# Reading an antibody interface on SH3 domain-binding glutamic acid-rich-like protein 3

The surface we will look at is mostly helical, with lysine and arginine side chains standing beside a small hydrophobic patch, and with strands and loops along its edge. It belongs to SH3 domain-binding glutamic acid-rich-like protein 3 from Clupeocephala, and the binder that covered it was an antibody Fv. Every structure and every effect on binding here was computed, not measured.

Target: MGIKLYYTTVTASRTVKSQQAEVMRILDSKSIKYELIDISVGGELRDEMRSKAGDPTAVPPQLFNEDQYCGNYEMFSEAVEADEVEQFLKLA

Starting Fv: VH: QVQLVQSGAEVKKPGASVKVSCKAFGYTFLKYKIHWVRQAPGQGLEWVGWINAKSGKTNYAQKFQGRVTMTRDTSISTAYMELSRLRSDDTAVYYCARLEIYDYSLDIWGQGTMVTVSS VL: DIQMTQSPSSVSASVGDRVTIACRASESIVYMLNWYQQRPGKAPQLLINAADDLESGVPSRFSGSGSGTDFTLTINSLQPEDFATYYCQQDRTLNFTFGGGTKLEIK

Predicted starting complex, target first:
Amino acid sequence: MGIKLYYTTVTASRTVKSQQAEVMRILDSKSIKYELIDISVGGELRDEMRSKAGDPTAVPPQLFNEDQYCGNYEMFSEAVEADEVEQFLKLA
Amino acid sequence: QVQLVQSGAEVKKPGASVKVSCKAFGYTFLKYKIHWVRQAPGQGLEWVGWINAKSGKTNYAQKFQGRVTMTRDTSISTAYMELSRLRSDDTAVYYCARLEIYDYSLDIWGQGTMVTVSS
Amino acid sequence: DIQMTQSPSSVSASVGDRVTIACRASESIVYMLNWYQQRPGKAPQLLINAADDLESGVPSRFSGSGSGTDFTLTINSLQPEDFATYYCQQDRTLNFTFGGGTKLEIK
């Protein structure tokens, strides 16, 4: 079972790069394993991210546990502040 | 105006300890981590570790674990690095640098402190 | 630890030349790579953060690119003040690591 982080390396604003990096650093600091999925590699990956999130305007970063949507950066940041990252990620 | 000012050069014998200071000016000291990086003569940059100015938490490179201690005094906005059981290959310029928390890069560096270890 | 390999270790060039310096990570660092310039006898100075974001005050002749494991620093139209040593550094992990440096010398 795996956590997936959809992100982008191309056309990412400074803010988006900062948000994506923060997610990665926090997951790493908690020893949570995850797969990185770069949507800039092809439009089908962006469409997949948006379809699975149920939001046709969704932008990276987006977090999933397998096929279950966990949330975007704002929701992740709220979970960090509440010390509920594992619950946010639907991990036992 | 924003700067880090380090203590002066030190000459030490093998087996001794050295404590280098790094005083911050022009910014809120508690908001940033301070990293320490050294450079032996003619060599590249080597990361030593960091201290979180607010919490006092530290993280050291494995090579220095057990010999380095980083501290700070928040009342005078000063970070310290102490390296013990010195040997000749510890001869280097020791830099402190501020980690910019939004860009996550070492944006402000001290002038460096030369530490010479010789018999 | 993530190892950072720079190439070349040194390069000789003339004022006005274009120079490209490579940095390779032993595993993906995404874009979490910084570039520093160190002039002789001086402390390092940050040039580029997050692979391609120029630090304030850095001339536009400097540019960075890359993601994953392969990164480059490019200097267009070298100036006398650009003869220095350049270091890449990853911040993907808590333990930062630097490349070995690339010394850029005047020809």
């Amino acid at each position: 079972m795996g956590i997936k982080l959809y992100y982008t390396t191309v056309t990412a604003s400074r803010t988006v790069k900062s948000q994506q990096a923060e997610v990665m650093r926090i997951l790493d600091s908690k020893s949570i394993k995850y797969e990185l999925i770069d949507i800039s590699v092809g439009g089908e990956l962006r469409d997949e991210m948006r379809s699975k999130a149920g939001d046709p305007t969704a932008v990276p970063p987006q977090l999933f546990n397998e096929d279950q949507y966990c949330g975007n950066y704002e929701m992740f940041s709220e979970a960090v502040e509440a010390d509920e990252v594992e619950q946010f990620l639907k991990l036992a | 105006q924003v700067q880090l000012v380090q203590s002066g050069a030190e000459v030490k014998k093998p087996g001794a300890s050295v404590k280098v200071s790094c005083k911050a000016f022009g910014y809120t000291f508690l908001k940033y981590k301070i990293h320490w990086v050294r450079q032996a003569p003619g060599q590249g940059l080597e990361w030593v570790g960091w201290i979180n100015a607010k919490s006092g938490k530290t993280n050291y490179a494995q090579k220095f674990q057990g010999r380095v201690t980083m501290t700070r005094d928040t009342s005078i906005s000063t970070a310290y690095m102490e390296l013990s059981r010195l040997r000749s290959d510890d001869t280097a310029v020791y830099y402190c640098a501020r980690l910019e928390i939004y860009d996550y890069s070492l944006d402000i560096w001290g002038q460096g402190t030369m530490v010479t270890v010789s018999s | 630890d993530i190892q950072m390999t720079q190439s070349p270790s040194s390069v000789s060039a003339s004022v006005g030349d274009r120079v490209t310096i490579a940095c390779r990570a032993s595993e993906s660092i995404v874009y979490m790579l910084n570039w520093y310039q160190q002039r002789p006898g001086k402390a390092p100075q940050l040039l580029i953060n997050a692979a391609d974001d120029l630090e304030s005050g850095v001339p536009s002749r400097f540019s960075g690119s890359g993601s994953g494991t392969d990164f480059t620093l490019t200097i267009n139209s070298l100036q006398p003040e650009d003869f220095a040593t350049y270091y890449c550094q990853q911040d993907r992990t808590l333990n930062f690591t630097f490349g070995g440096g690339t010394k850029l010398e005047i020809k």

I will label antibody residues HC or LC, for heavy or light chain; residues without a label belong to the target. Numbering is sequential along each chain. In each round, a variant was made from the working design, the best so far, and compared with it.

## The light chain around Y7, K17 and M24

Round 1 combined L to A at HC position 99, V to I at LC position 30 and Y to D at LC position 31. The variant was a poorer predicted binder. LC V30 had rested against Y7 and M24, while LC Y31 had lain along T9 and K17, hydrogen bonding to Q20 and the K17 backbone. HC L99 had no stable contact. The variant could not be placed reliably, so the lost tyrosine was only a suspect.

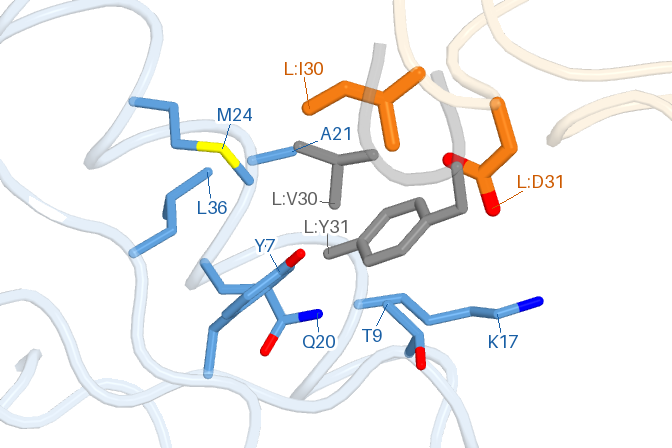
LC Y to D at position 31 and V to I at position 30 near Y7, K17, Q20 and M24, with old side chains gray, new ones orange and target residues blue. Dashes in these pictures mark polar contacts in a single prediction; the text follows the consensus of the predictions, so the two can differ.

Round 2 tried Y to F at LC position 31 alone, and this too gave a poorer predicted binder. Phenylalanine kept the ring but lacked the hydroxyl. Although no dependable model of the complex emerged, I would infer that the tyrosine's hydrogen bonding around K17 and Q20 mattered.

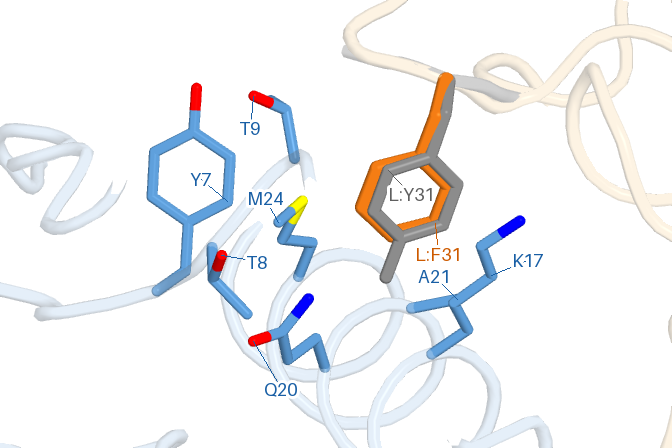
LC Y to F at position 31, with T9, K17 and Q20.

In round 3, V to F at LC position 30 came with A to E at LC position 50. The result was a far poorer predicted binder. Both original residues had fitted small side chains against the target, LC V30 at Y7 and M24, and LC A50 at K17, where it also made a backbone hydrogen bond. With the new binding geometry uncertain, neither substitution could be singled out.

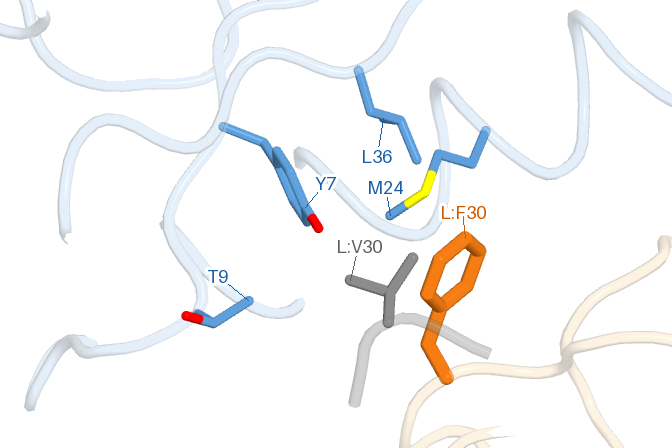
LC V to F at position 30, with Y7, M24 and L36.

## Around R25 and along the helix

Round 4 brought Y to E at HC position 104, L to Q at LC position 54 and D to E at LC position 91. Together they made a far poorer predicted binder. HC Y104 had leaned on R25, LC D91 had formed a salt bridge with it, and LC L54 had only grazed R14. The new contacts could not be trusted, but offering the arginine more acid evidently did not suffice.

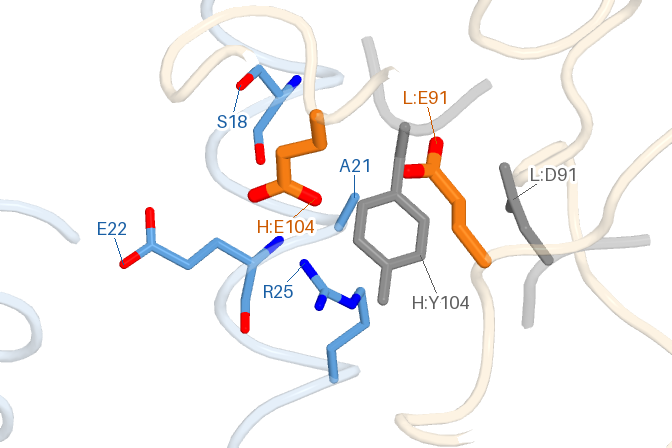
HC Y to E at position 104 and LC D to E at position 91, with E22 and R25.

Round 5 made one substitution, D to N at LC position 91, and produced a better predicted binder. The salt bridge to R25 gave way to side-chain and backbone hydrogen bonding, while LC S67 lost contact with T9. Why might a neutral amide suit an arginine? Perhaps it cost less to withdraw from water than a carboxylate, while still offering a polar partner. This became the working design.

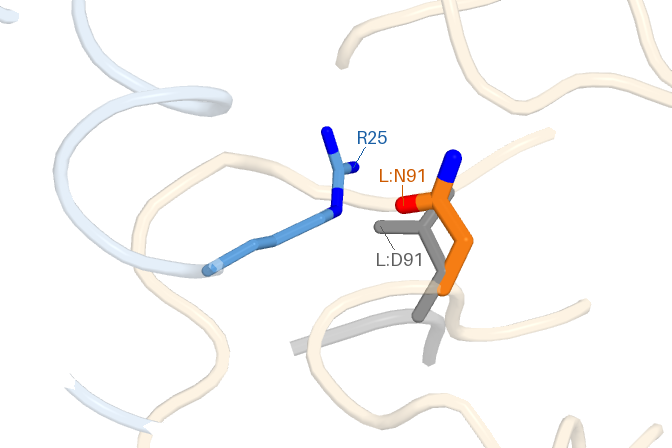
LC D to N at position 91, beside R25.

Round 6 paired V to F at LC position 30 with D to Y at LC position 53, yielding a far poorer predicted binder. LC F30 reached L36 as well as Y7 and M24. LC Y53 lay against R14 and K17, but the aspartate's salt bridge to K17 was gone. Either that loss or the bulk at LC position 30 could have been responsible.

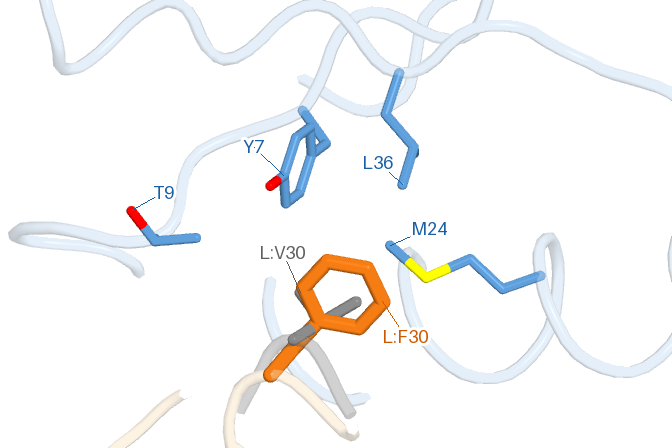
LC V to F at position 30, among Y7, T9, M24 and L36.

For round 7, the substitutions were Y to Q at HC position 102 and R to I at LC position 92. This was a far poorer predicted binder. HC Y102 had made a backbone hydrogen bond to S18, and LC R92 a salt bridge to D28 and a hydrogen bond to Y34. The variant's placement was unresolved, though an isoleucine side chain could have supplied neither of the arginine's interactions.

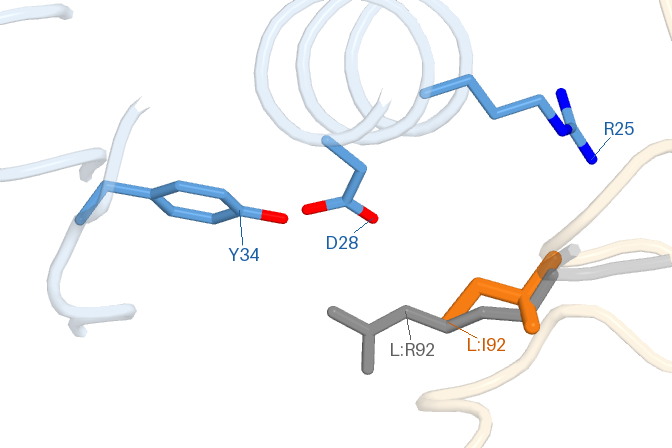
LC R to I at position 92, overlaid on the earlier design's pose, with R25, D28 and Y34.

Round 8 joined D to N at LC position 52 with N to D at LC position 91, and a poorer predicted binder resulted. LC N52 hydrogen bonded to K17 in place of a salt bridge, while LC D91 regained its salt bridge to R25. Given round 5, the returning aspartate seemed the likelier cause.

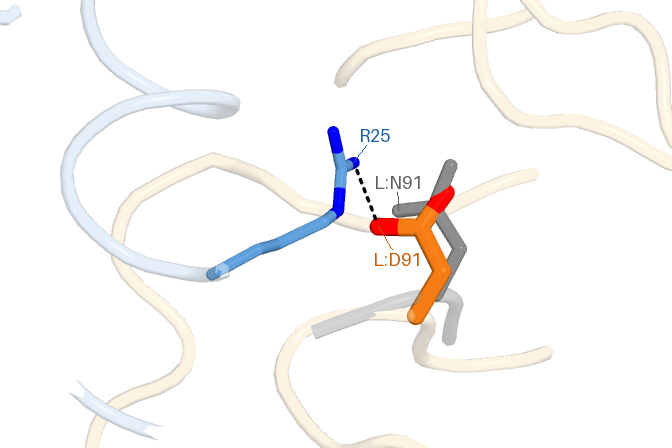
LC N to D at position 91, beside R25.

## The R14, K17 and S18 face, and its neighbours

Round 9 put D to S at HC position 103 together with D to N at LC position 52. The pair gave a better predicted binder. HC S103 gave up a salt bridge to R14 and found no lasting partner, and LC N52 again traded its salt bridge to K17 for a hydrogen bond. These charge pairs may not both have repaid the cost of shedding water, but their effects were not separated. Both substitutions were carried forward.

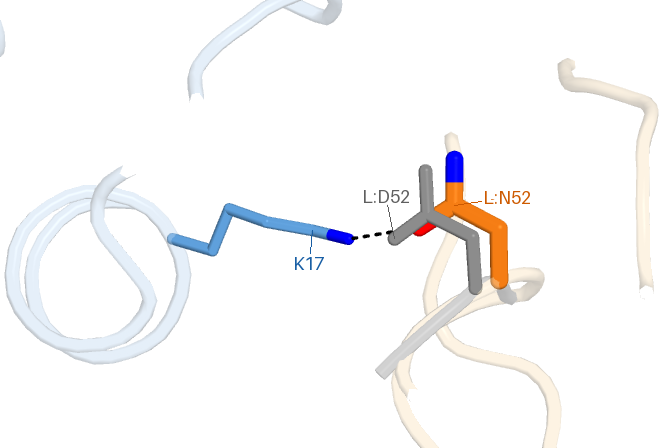
LC D to N at position 52, beside K17.

Round 10 tested Y to P at HC position 102, N to D at LC position 91 and L to S at LC position 94. Out came a far poorer predicted binder. Proline, which constrains a loop and has no backbone NH, lost the hydrogen bond to S18 and merely brushed S18 and R25. LC D91 restored the R25 salt bridge, and LC position 94 had no steady contact either way. Both proline and aspartate plausibly contributed.

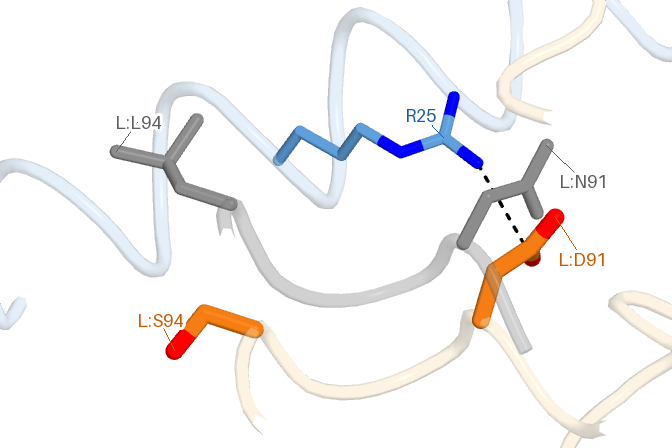
LC N to D at position 91 and L to S at position 94, with R25.

In round 11, A to I at LC position 50 made a far poorer predicted binder. Isoleucine pressed against R14 and K17, but the backbone hydrogen bond to K17 disappeared. So did the salt bridge from LC D53 to K17 and a backbone hydrogen bond between LC L54 and R14. A side chain branching so near the backbone may have pushed these polar partners apart.

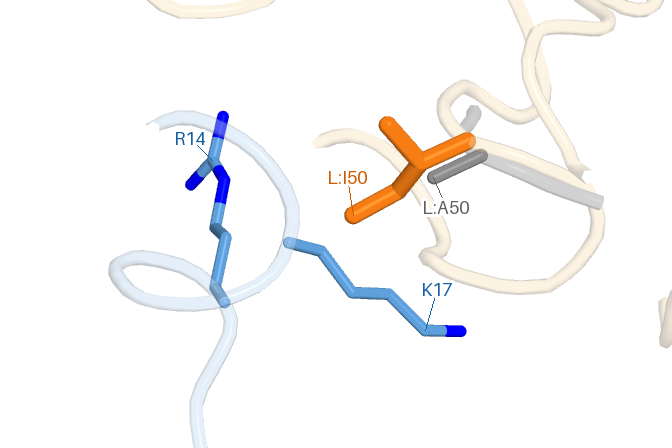
LC A to I at position 50, with R14 and K17.

Round 12 combined Y to T at HC position 102, Y to F at LC position 31 and N to S at LC position 91. It was a far poorer predicted binder. HC T102 and LC S91 preserved the hydrogen bonding to S18 and R25, respectively. LC F31 touched K17 and A21 but no longer bonded to Q20 or the K17 backbone. That echoed round 2, without clearing the other substitutions.

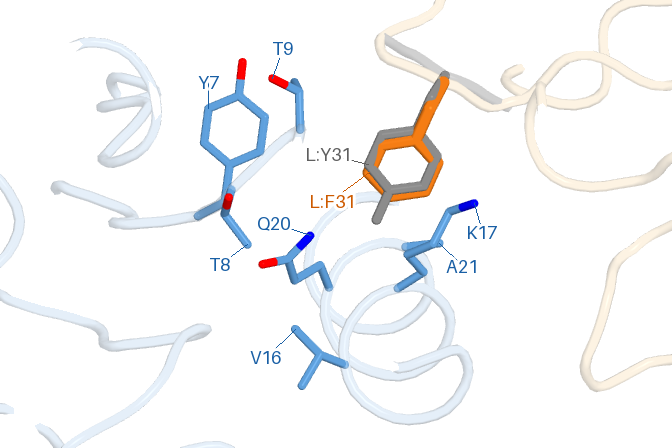
LC Y to F at position 31, with K17, Q20 and A21.

Round 13 changed N to Y at LC position 49, in the framework, and gave a comparable predicted binder. Where asparagine had scarcely reached R14, tyrosine hydrogen bonded to it, but LC L54 lost its backbone bond to the same residue. Gain and loss may have cancelled, and the working design kept asparagine.

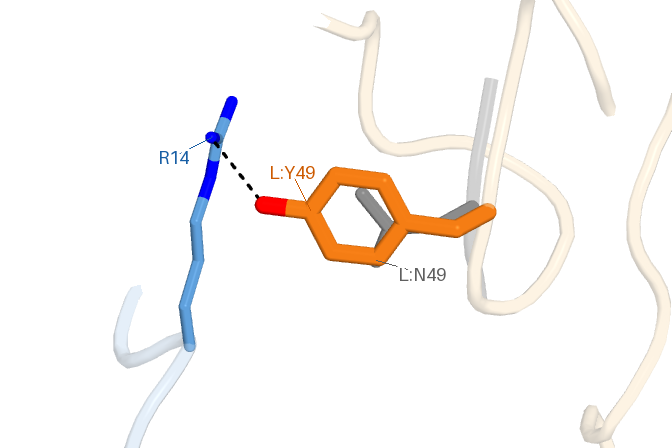
LC N to Y at position 49, beside R14.

Round 14 brought Y to L at HC position 102, A to Y at LC position 50 and L to S at LC position 94. The variant was a better predicted binder. HC L102 kept the backbone bond to S18 and added packing against R14 and S18. LC Y50 spread across R14, K17 and S18, giving up the backbone bond to K17, while LC S94 made no stable contact. Nearby, LC Y31 gained contact with Y7, and LC D53 no longer rested on R14. Closer coverage of the helix may have helped, and all three substitutions entered the working design.

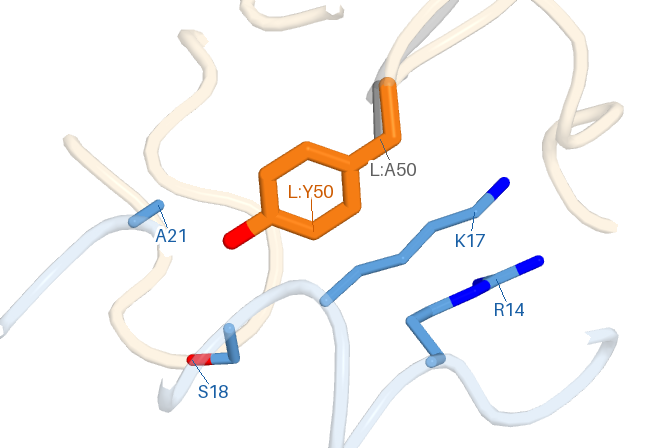
LC A to Y at position 50, with R14, K17 and S18.

## Side chains spanning R14 to D28

Round 15 paired Y to V at HC position 104 with R to K at LC position 92, giving a poorer predicted binder. Valine still touched R25, and lysine kept the salt bridge to D28 but lost the hydrogen bond to Y34. HC L102 also lost its packing on R14 and S18, although HC E100 gained a salt bridge to R14. The missing ring, the missing guanidinium group or both could explain the result.

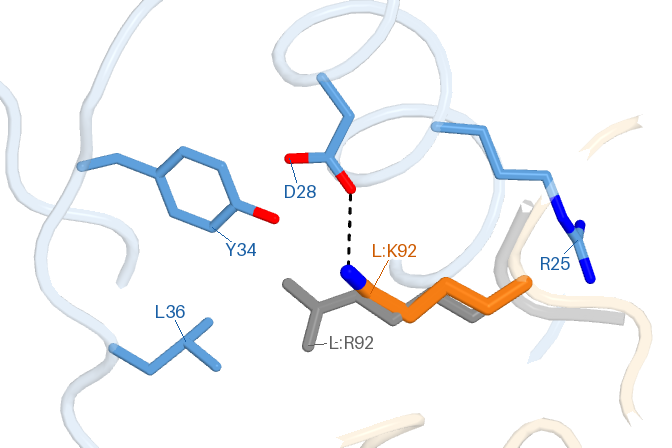
LC R to K at position 92, with D28 and Y34.

Round 16 went back from Y to A at LC position 50, leaving about as good a predicted binder. Alanine recovered the backbone bond to K17 and stayed in contact with that residue. The working design kept tyrosine, but the comparison suggested that round 14 owed more to its other substitutions, probably HC L102, since that residue touched the target.

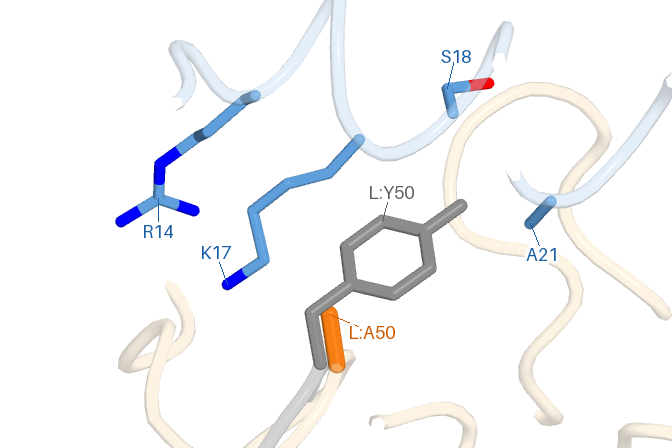
LC Y to A at position 50, with R14, K17 and S18.

With I to P at HC position 101, round 17 gave neither a clearly better nor a clearly poorer predicted binder. Isoleucine had only skimmed S18, and proline made no persistent contact. LC Y50 gained a backbone bond to K17 as HC L102 slipped off R14. The isoleucine apparently contributed little directly, and the substitution was not kept.

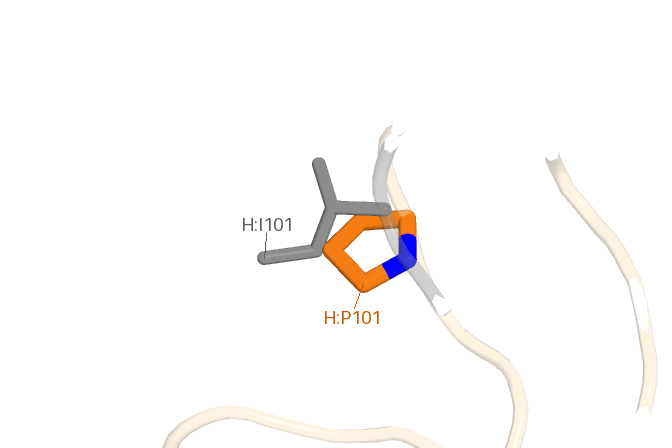
HC I to P at position 101, with no target residue near enough to draw.

Round 18 tried Y to D at HC position 104, which made a far poorer predicted binder. Aspartate stayed against R25 and even added a salt bridge. Elsewhere, HC L102 and LC Y50 both lost their packing on R14, despite new LC contacts with T9, K17 and A21. My inference is that a broad aromatic face suited this spot better than an opposite charge, consistent with the glutamate and valine variants.

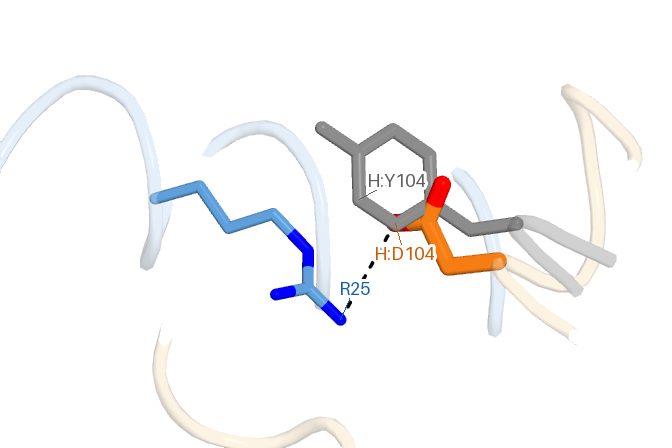
HC Y to D at position 104, beside R25.

## The whole interface

The best design overall was the one from round 14, a far better predicted binder than the start. It carried Y to L at position 102 and D to S at position 103 in the HC. Its LC carried A to Y at position 50, D to N at positions 52 and 91, and L to S at position 94.

Final Fv: VH: QVQLVQSGAEVKKPGASVKVSCKAFGYTFLKYKIHWVRQAPGQGLEWVGWINAKSGKTNYAQKFQGRVTMTRDTSISTAYMELSRLRSDDTAVYYCARLEILSYSLDIWGQGTMVTVSS VL: DIQMTQSPSSVSASVGDRVTIACRASESIVYMLNWYQQRPGKAPQLLINYANDLESGVPSRFSGSGSGTDFTLTINSLQPEDFATYYCQQNRTSNFTFGGGTKLEIK

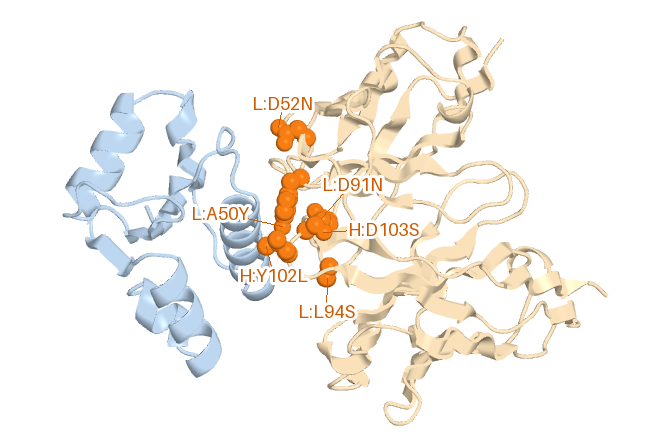
The final complex, with the target pale blue, the binder pale orange and side chains that differ from the start as orange spheres.

So what did this target want? The predictions most clearly favored tyrosine at LC position 31, hydrogen bonding to Q20 and the K17 backbone, and a pairing around R25 of an aromatic ring at HC position 104 with a neutral amide at LC position 91.

On the less direct evidence of combined substitutions, they favored a compact valine at LC position 30 against Y7 and M24, and arginine at LC position 92 for D28 and Y34. They also favored aspartate at LC position 53 with asparagine at LC position 52 around K17, and leucine at HC position 102, packing on the helix while keeping the backbone bond to S18. LC position 50 accepted either alanine or tyrosine.

The predictions argued against isoleucine at LC position 50, removing the hydroxyl from LC Y31, acids at LC position 91 or HC position 104, and possibly proline at HC position 102. On this positively charged surface, they often preferred a well-fitted neutral side chain to another salt bridge.